The target is the ferredoxin subunit of a non-heme iron oxygenase from an Actinomycetota bacterium: MTLQDVYRLGDLVDGQAVRVVVGAQPIALVLTDGELFAVDDRCSHADVSLSEGEVEGCLIECWLHGSQFDLRTGQPTCLPANAPVATFSVAVSGEGPDARILIDV

The starting binder is an antibody Fv: VH: EVQLLESGPGLVKPSQTLSLTCTVSGGSISDSDYGWSWIRQHPGKGLEWIGYIGRGFKLYYNPSLKSRVAMSVDTSKNQFSLTLSSVTAADTAVYYCARLNYEEIAFDIWGQGTLVTVSS VL: DIQMTQSPSSLSASVGDRVTIACRASQSIISSLNWYQQKPGKAPKLLIYAASNLQSGVPSRFSGSGSGTDFTLTISSVRPEDFATYFCQQIWTIPTTFGQGTKVDIK

This is the structural model for those sequences.
């Protein structure tokens, strides 16, 4: 287990997802309703970037075929996706907007 | 056999709005296995994606065109449409409609294309 | 935007030659890459999806390989009907983008 510094907290906007890459692993990093989540950026149905999708509450939607995933669990909530995406633990180091977001990959 | 056919004026004057319609036959535009797109090709150049109508008829536009483009769906006519406002000579291209297959994540059926020339 | 660069821009081949076309993405697209064939005056036709999967009805002499940023379309033994322009496309992110094309001329 290795925490990786991936993003500055102050650069992340509530309701948006960003793509960060740790090694070969693309990760959708999401701030929504004051909470941070990290999931595999690859939709489980196909290699389409989830961070391009719409965030609503704790749900993220694939932009291409509309599958939705629960950010807390990675579980799909509607078709065509029928398999979960991986989730990753997120931590914050420091205070204020210069705090760093760390991901355990 | 699903087929797509573009229709609309082939000549548009600068500063006017280009309007095109794609008619889907042999299948339903409401089929949840597919999405619908407009793609254009300038003479002697590559392909440029314009936008996409996804599941639930959600609209996605190429950011480079977003301020000028609008798309719509008419399920009763089994058609989807494109408008592009404030056209210039740079918008002269062959315009294709295309179907996205969600299983492949690729454009598996294309219309024949229609040339739109922007000229005085 | 992810830029897709094809090489070469054009080539000539004799019937029976092995043809290789490269496509490079400006950043990783995993395996979300498609190949299309376009004959003069016609719409593009899907050949390969997800980097390496052959579309139904496409001859087995066509194959695709690669992942990440570097991809290849191969025609194992070129036939006269393969005269066309070939495009790669990434569909990993918005906007989906195409390579500039590779024109294949048959001698």
């Amino acid at each position: 287990m290795t925490l990786q510094d991936v993003y500055r907290l102050g650069d992340l906007v509530d309701g948006q997802a960003v793509r960060v890459v740790v090694g070969a692993q693309p990760i959708a990093l999401v701030l929504t309703d004051g909470e941070l989540f990290a999931v595999d950026d690859r939709c489980s149905h196909a290699d389409v970037s989830l961070s391009e999708g719409e965030v609503e509450g704790c749900l993220i939607e694939c932009w291409l075929h509309g599958s939705q995933f629960d950010l807390r669990t990675g579980q799909p909530t509607c078709l065509p996706a029928n398999a979960p995406v991986a989730t990753f633990s997120v931590a914050v180091s420091g205070e204020g907007p210069d705090a760093r977001i760390l991901i355990d990959v | 056999e699903v087929q797509l056919l573009e229709s609309g004026p082939g000549l548009v004057k600068p500063s006017q709005t280009l309007s095109l319609t794609c008619t889907v036959s042999g299948g339903s535009i409401s089929d949840s296995d597919y999405g619908w797109s407009w793609i254009r090709q300038h003479p002697g150049k590559g392909l440029e994606w314009i936008g996409y109508i996804g599941r639930g008829f959600k609209l996605y536009y190429n950011p480079s065109l977003k301020s000028r483009v609008a798309m719509s769906v008419d399920t009763s006519k089994n058609q989807f449409s494109l408008t592009l406002s404030s056209v210039t000579a740079a918008d002269t291209a062959v315009y294709y409609c295309a179907r996205l297959n969600y299983e492949e994540i690729a454009f598996d059926i294309w219309g024949q294309g229609t040339l739109v020339t922007v000229s005085s | 935007d992810i830029q897709m660069t094809q090489s070469p821009s054009s080539l000539s081949a004799s019937v029976g030659d092995r043809v290789t076309i490269a496509c490079r993405a400006s950043q990783s697209i995993i395996s979300s890459l498609n190949w299309y064939q376009q004959k003069p005056g016609k719409a593009p036709k899907l050949l390969i999806y997800a980097a390496s999967n052959l579309q139904s009805g496409v001859p087995s002499r066509f194959s695709g390989s690669g992942s990440g940023t570097d991809f290849t379309l191969t025609i194992s033994s070129v036939r006269p009907e393969d005269f066309a322009t070939y495009f790669c496309q990434q569909i990993w992110t918005i906007p989906t983008t195409f390579g500039q094309g590779t024109k294949v001329d048959i001698k």

The site consists mostly of loops. The heavy chain gathers around target W63, L64 and H65, and heavy K58 forms salt bridges with target E54 and E61. The light chain covers target D41, R42 and D47 to S49, reaching P26 on a strand and E52 in a helix. Binder residues are marked heavy or light, and unmarked residues belong to the target. Numbering is sequential along each chain.

All structures and changes in binding described here are computed, not measured. Each trial mutates the template, which is the best design so far.

Trial 1 makes heavy R55->Y in CDR-H2, and we would expect binding on par with the template's. Arginine hydrogen-bonds to the H65 backbone and rests against H65 and G66. Tyrosine keeps only the packing against H65, which suggests that the hydrogen bond contributes little. The template is unchanged.

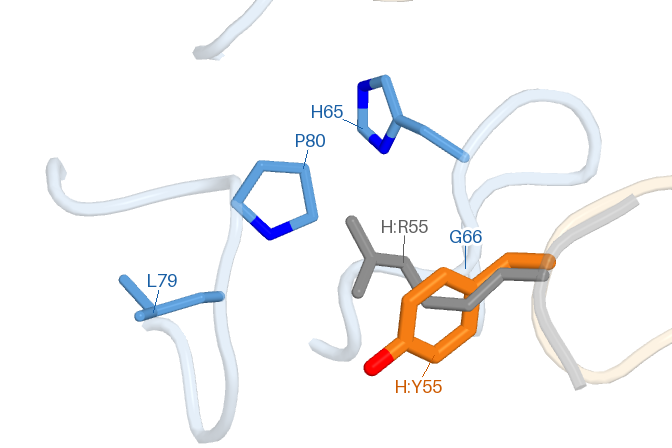
Heavy R55->Y is shown with the old side chain in gray, the new one in orange, and target H65, G66, L79 and P80 in blue. These views use one predicted model apiece and draw its polar contacts as dashes; the text counts only contacts that most of the models share.

In trial 2, light S32->N in CDR-L1 appears to leave the modelled antibody worse at binding. Both side chains hydrogen-bond to the D47 backbone, but only serine also packs against that residue. Light I30 loses R42 and light I91 loses L64, so the larger amide may disturb the local fit. Serine stays.

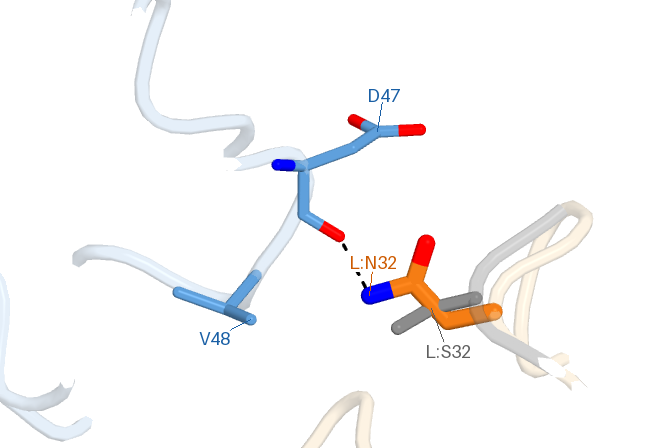
Light S32->N is shown with target D47 and V48.

Trial 3 pairs heavy Y52->M with heavy E103->L and is predicted to weaken the association. Methionine lies against W63 and L64 but cannot replace the tyrosine's hydrogen bond to the L64 backbone. Heavy 103, in CDR-H3, goes from grazing H45 to having no steady contact. The two effects cannot be separated, and the pair is dropped.

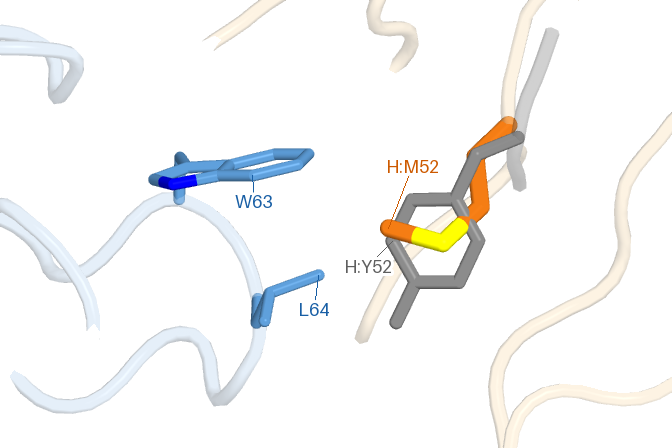
Heavy Y52->M is shown with target W63 and L64.

For trial 4, which combines heavy R55->Y, light W92->T and light T93->K, we would expect far weaker binding. In the template's CDR-L3, light W92 spreads across P26, D41, R42, D47, V48 and S49, while light T93 meets E52. The variant cannot be placed reliably on the target and is discarded. Since heavy R55->Y alone is neutral, the light mutations are the likelier cause.

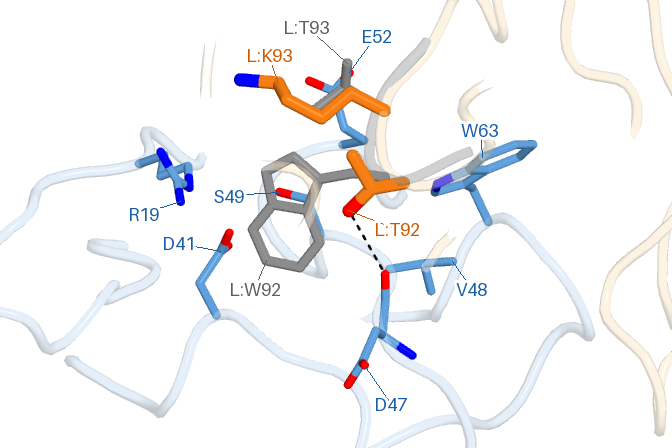
Light W92->T and light T93->K are shown with target R19, D41, D47, V48, S49, E52 and W63.

In trial 5, heavy Y102->L in CDR-H3 leaves predicted binding no better or worse. Leucine still touches L64 and H65. The hydrogen bond to the L64 backbone disappears, and one forms from the binder's backbone to H65. An aromatic ring seems unnecessary here, but the template stands.

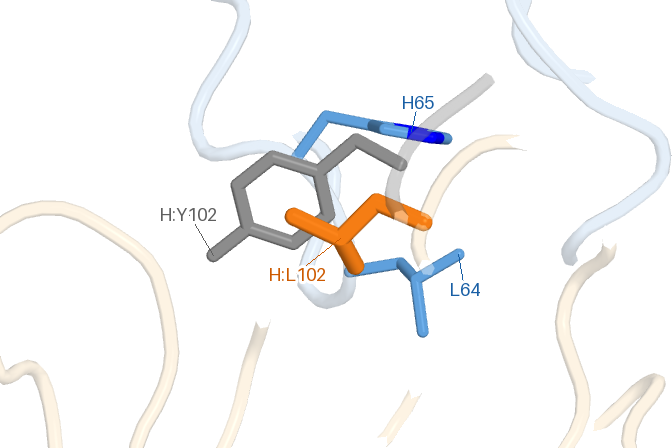
Heavy Y102->L is shown with target L64 and H65.

Trial 6 introduces heavy R55->L and heavy L100->R, which weaken the computed association. Heavy 55 keeps its packing but loses its hydrogen bond to H65. The new arginine reaches W63 as well as L64, and heavy Y102 loses its bond to L64. A charge against these hydrophobic side chains may be costly, although no variant tests it alone. Neither mutation is kept.

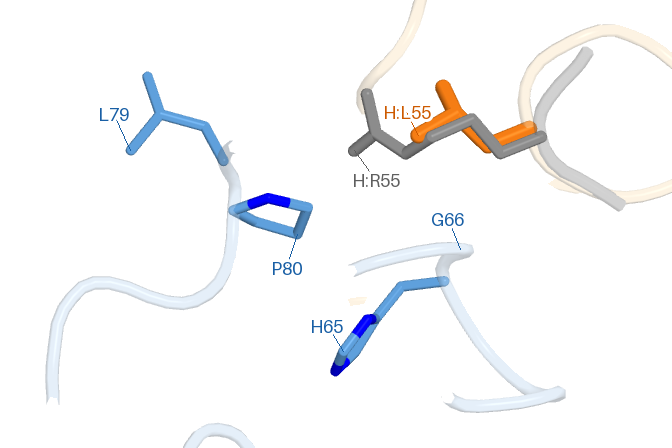
Heavy R55->L is shown with target H65, G66, L79 and P80.

For heavy L100->I, trial 7, expected binding matches the template's. Either isomer contacts L64 from CDR-H3, consistent with a conservative hydrophobic exchange, and heavy I105 loses V48 at no evident cost. Leucine remains.

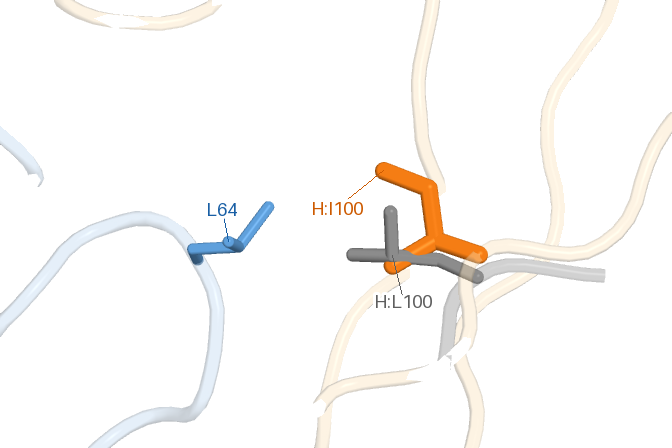
Heavy L100->I is shown with target L64.

In trial 8, light W92->H appears to leave the modelled antibody far worse at binding. Light W92 makes broad contact and shares a backbone-to-backbone hydrogen bond with S49, whereas the variant has no dependable bound arrangement. The smaller, more polar imidazole probably cannot stand in for the indole, and the mutation is rejected.

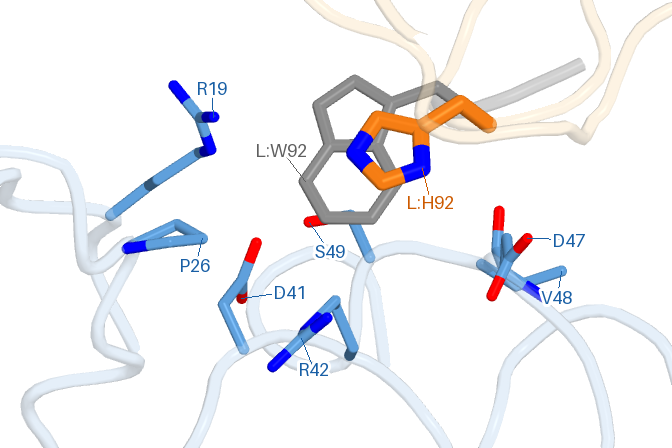
Light W92->H is shown with target R19, P26, D41, R42, D47, V48 and S49.

Trial 9, heavy G54->L in CDR-H2, is predicted to strengthen the association. Glycine only brushes L64, whereas leucine sets a hydrophobic side chain against W63. This packing apparently outweighs the loss of the hydrogen bonds from heavy Y52 and heavy Y102 to the L64 backbone. The variant becomes the template.

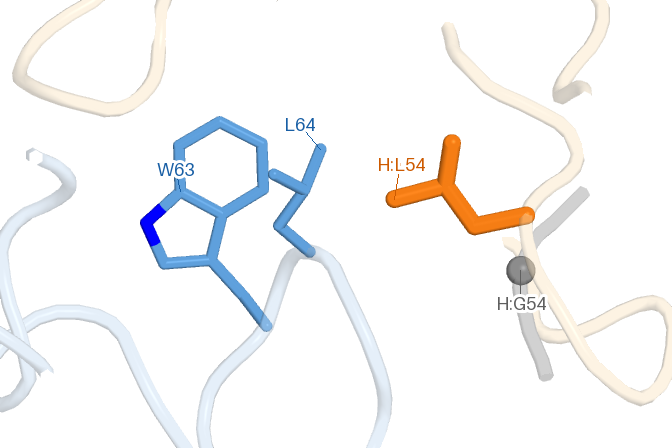
Heavy G54->L is shown with target W63 and L64.

With light T93->H in trial 10, we would expect far weaker binding. Threonine sits against E52, while histidine instead packs against R19 and hydrogen-bonds to it. Leaving E52, or accommodating a ring beside light W92, may cost much more than the new bond returns. Threonine is retained.

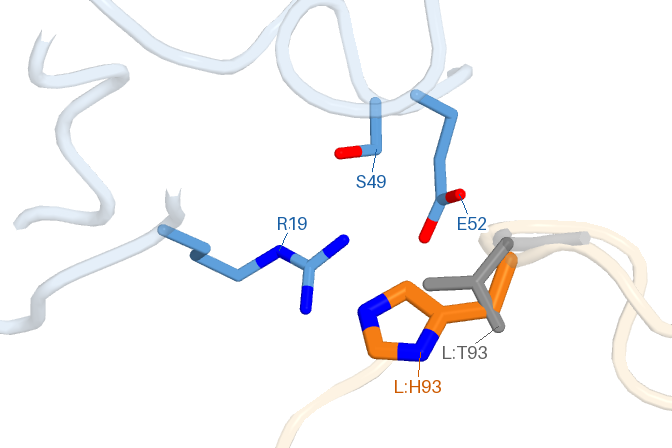
Light T93->H is shown with target R19, S49 and E52.

In trial 11, heavy Y102->L and light P95->R together appear to improve modelled binding, and both enter the template. Heavy 102 keeps L64 and trades packing against H65 for a hydrogen bond from its own backbone. Light 95 has no steady target contact before or after, but neighbouring light I94 gains packing and a backbone hydrogen bond with E52. The neutral result of trial 5 points to an indirect effect of replacing the proline, although the template has changed since then.

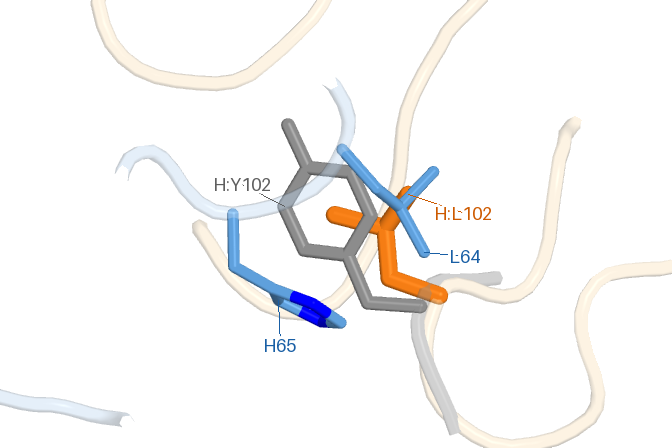
Heavy Y102->L is shown beside target L64 and H65.

Trial 12, heavy I105->T in CDR-H3, strengthens the computed association and is carried forward. Threonine keeps L64 but gives up V48. Light I30 gains contact with R42 and light S32 with D47, while light Q27 loses a hydrogen bond to R19. A smaller, more polar residue may let CDR-L1 settle against the target.

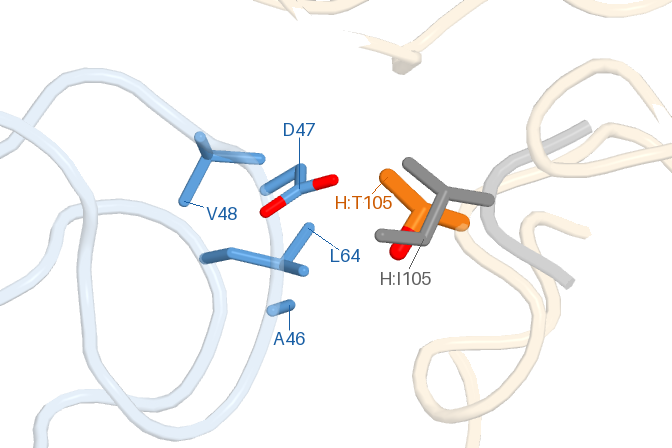
Heavy I105->T is shown with target A46, D47, V48 and L64.

Trial 13 combines heavy E103->L, heavy T105->D and light I30->F, for which we would expect stronger binding. Aspartate stays against L64 and adds a hydrogen bond to H65, a natural partner for a carboxylate. The larger phenylalanine retains P26 and R42 and extends to D47, which also gains a bond from the light S31 backbone. Heavy 103 makes no lasting contact in either form. No single mutation can be credited, and all three join the template.

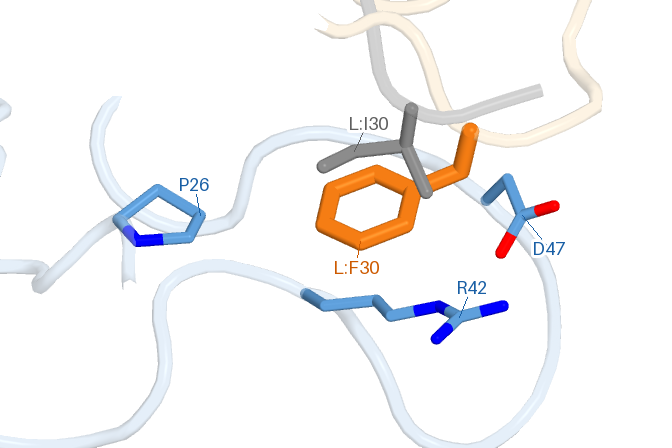
Light I30->F is shown with target P26, R42 and D47.

In trial 14, light S32->R with light I91->F leaves predicted binding far worse. Arginine preserves serine's contacts with D47, and phenylalanine packs against W63 and L64 where isoleucine only skims the target. Light S31 loses its bond to D47, but the contacts hardly explain so large a decline. Crowding by the larger side chains is one possibility. Both are discarded.

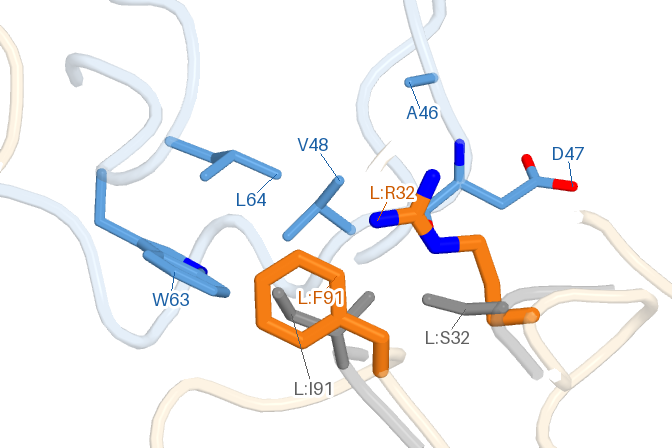
Light S32->R and light I91->F are shown with target A46, D47, V48, W63 and L64.

Trial 15 makes light F30->G and light T93->L, which are predicted to weaken the association. Glycine gives up the ring's packing against P26, R42 and D47, leaving only a faint touch on D47, while leucine maintains contact with E52. The lost packing is a plausible cause, though it is not isolated. The template stands.

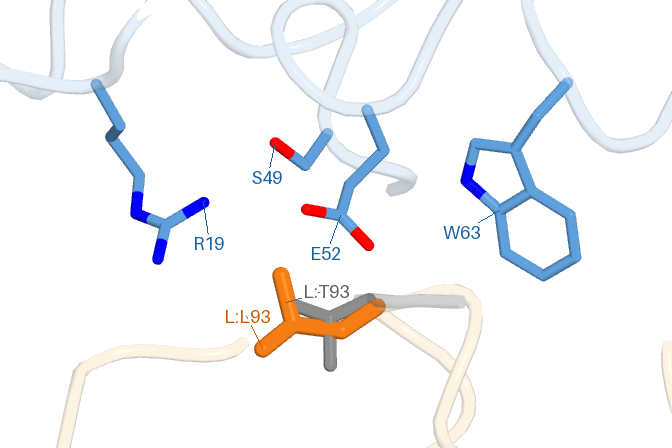
Light T93->L is shown with target R19, S49, E52 and W63.

For trial 16, with heavy L102->M, light S31->N and light W92->A, we would expect weaker binding. Methionine keeps leucine's contacts and adds packing against H65, while light 31 loses its hydrogen bond to D47 and heavy R55 its bond to H65. Alanine preserves the backbone bond with S49 but none of the indole's packing, which probably contributes given trial 8. None is adopted.

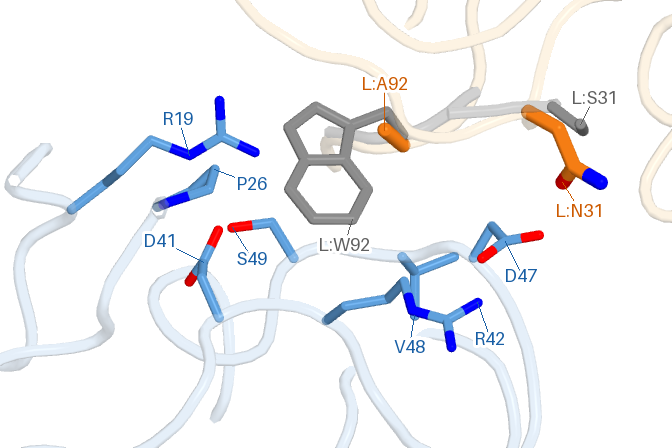
Light W92->A and light S31->N are shown with target R19, P26, D41, R42, D47, V48 and S49.

In trial 17, heavy L54->N, heavy L102->I and light S32->R appear to leave the modelled antibody far worse at binding. Asparagine exchanges packing against W63 and L64 for a hydrogen bond to the W63 backbone. Isoleucine touches H65 but loses the bond to it and the contact with L64. Arginine keeps serine's contacts, yet light F30 and light S31 both lose theirs with D47. Light S32->R also occurs in trial 14, which makes it a suspect without proving it responsible. The variant is rejected.

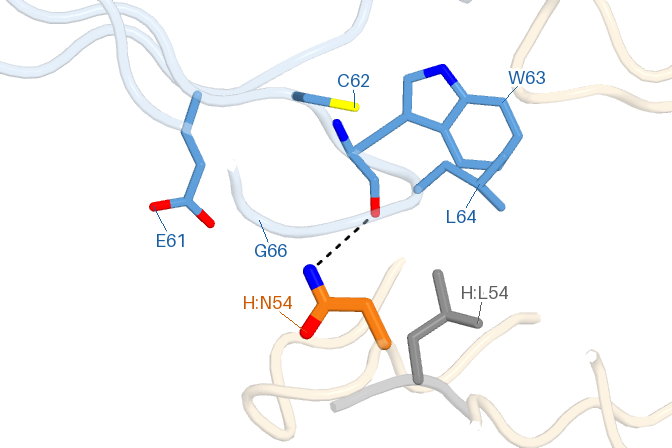
Heavy L54->N is shown with target E61, C62, W63, L64 and G66.

The best design is the template from trial 13, which has a confidently modelled interface and is predicted to bind far better than the start. It carries heavy G54->L, heavy Y102->L, heavy E103->L, heavy I105->D, light I30->F and light P95->R: VH: EVQLLESGPGLVKPSQTLSLTCTVSGGSISDSDYGWSWIRQHPGKGLEWIGYILRGFKLYYNPSLKSRVAMSVDTSKNQFSLTLSSVTAADTAVYYCARLNLLEDAFDIWGQGTLVTVSS VL: DIQMTQSPSSLSASVGDRVTIACRASQSIFSSLNWYQQKPGKAPKLLIYAASNLQSGVPSRFSGSGSGTDFTLTISSVRPEDFATYFCQQIWTIRTTFGQGTKVDIK

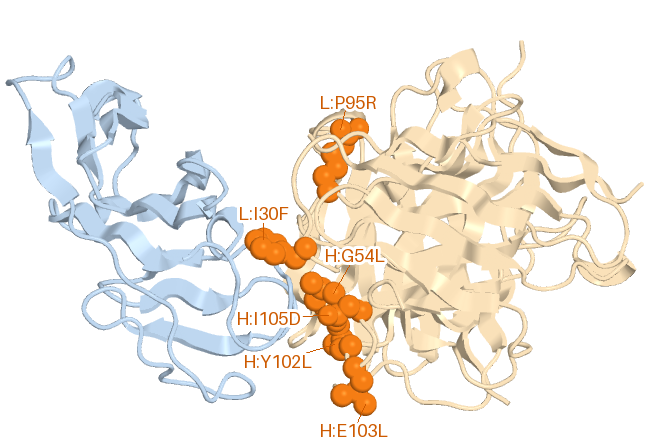
The final complex is shown with the target in pale blue, the binder in pale orange, and side chains that differ from the start as orange spheres.

The predictions favor a binder that packs against both loop patches. At W63 and L64, they favor hydrophobic side chains, most clearly leucine at heavy 54, with tyrosines at heavy 52 and heavy 60 alongside. Heavy 100 accepts leucine or isoleucine, and heavy 102 tyrosine or leucine. Heavy 105 does better with a small polar residue, with aspartate able to bond to H65. The heavy K58 salt bridges persist, though no trial tests them.

At the patch from D41 to S49, the predictions favor tryptophan at light 92 and a small serine at light 32, with light T93 and light I94 against nearby E52. Phenylalanine at light 30 and arginine at light 95 are supported only in combination with other mutations. The changes to avoid are shrinking light 92, enlarging light 32, placing histidine at light 93 and, less certainly, putting polar or charged side chains at heavy 54 or heavy 100. A new hydrogen bond is no assurance of better predicted binding when existing packing is given up for it.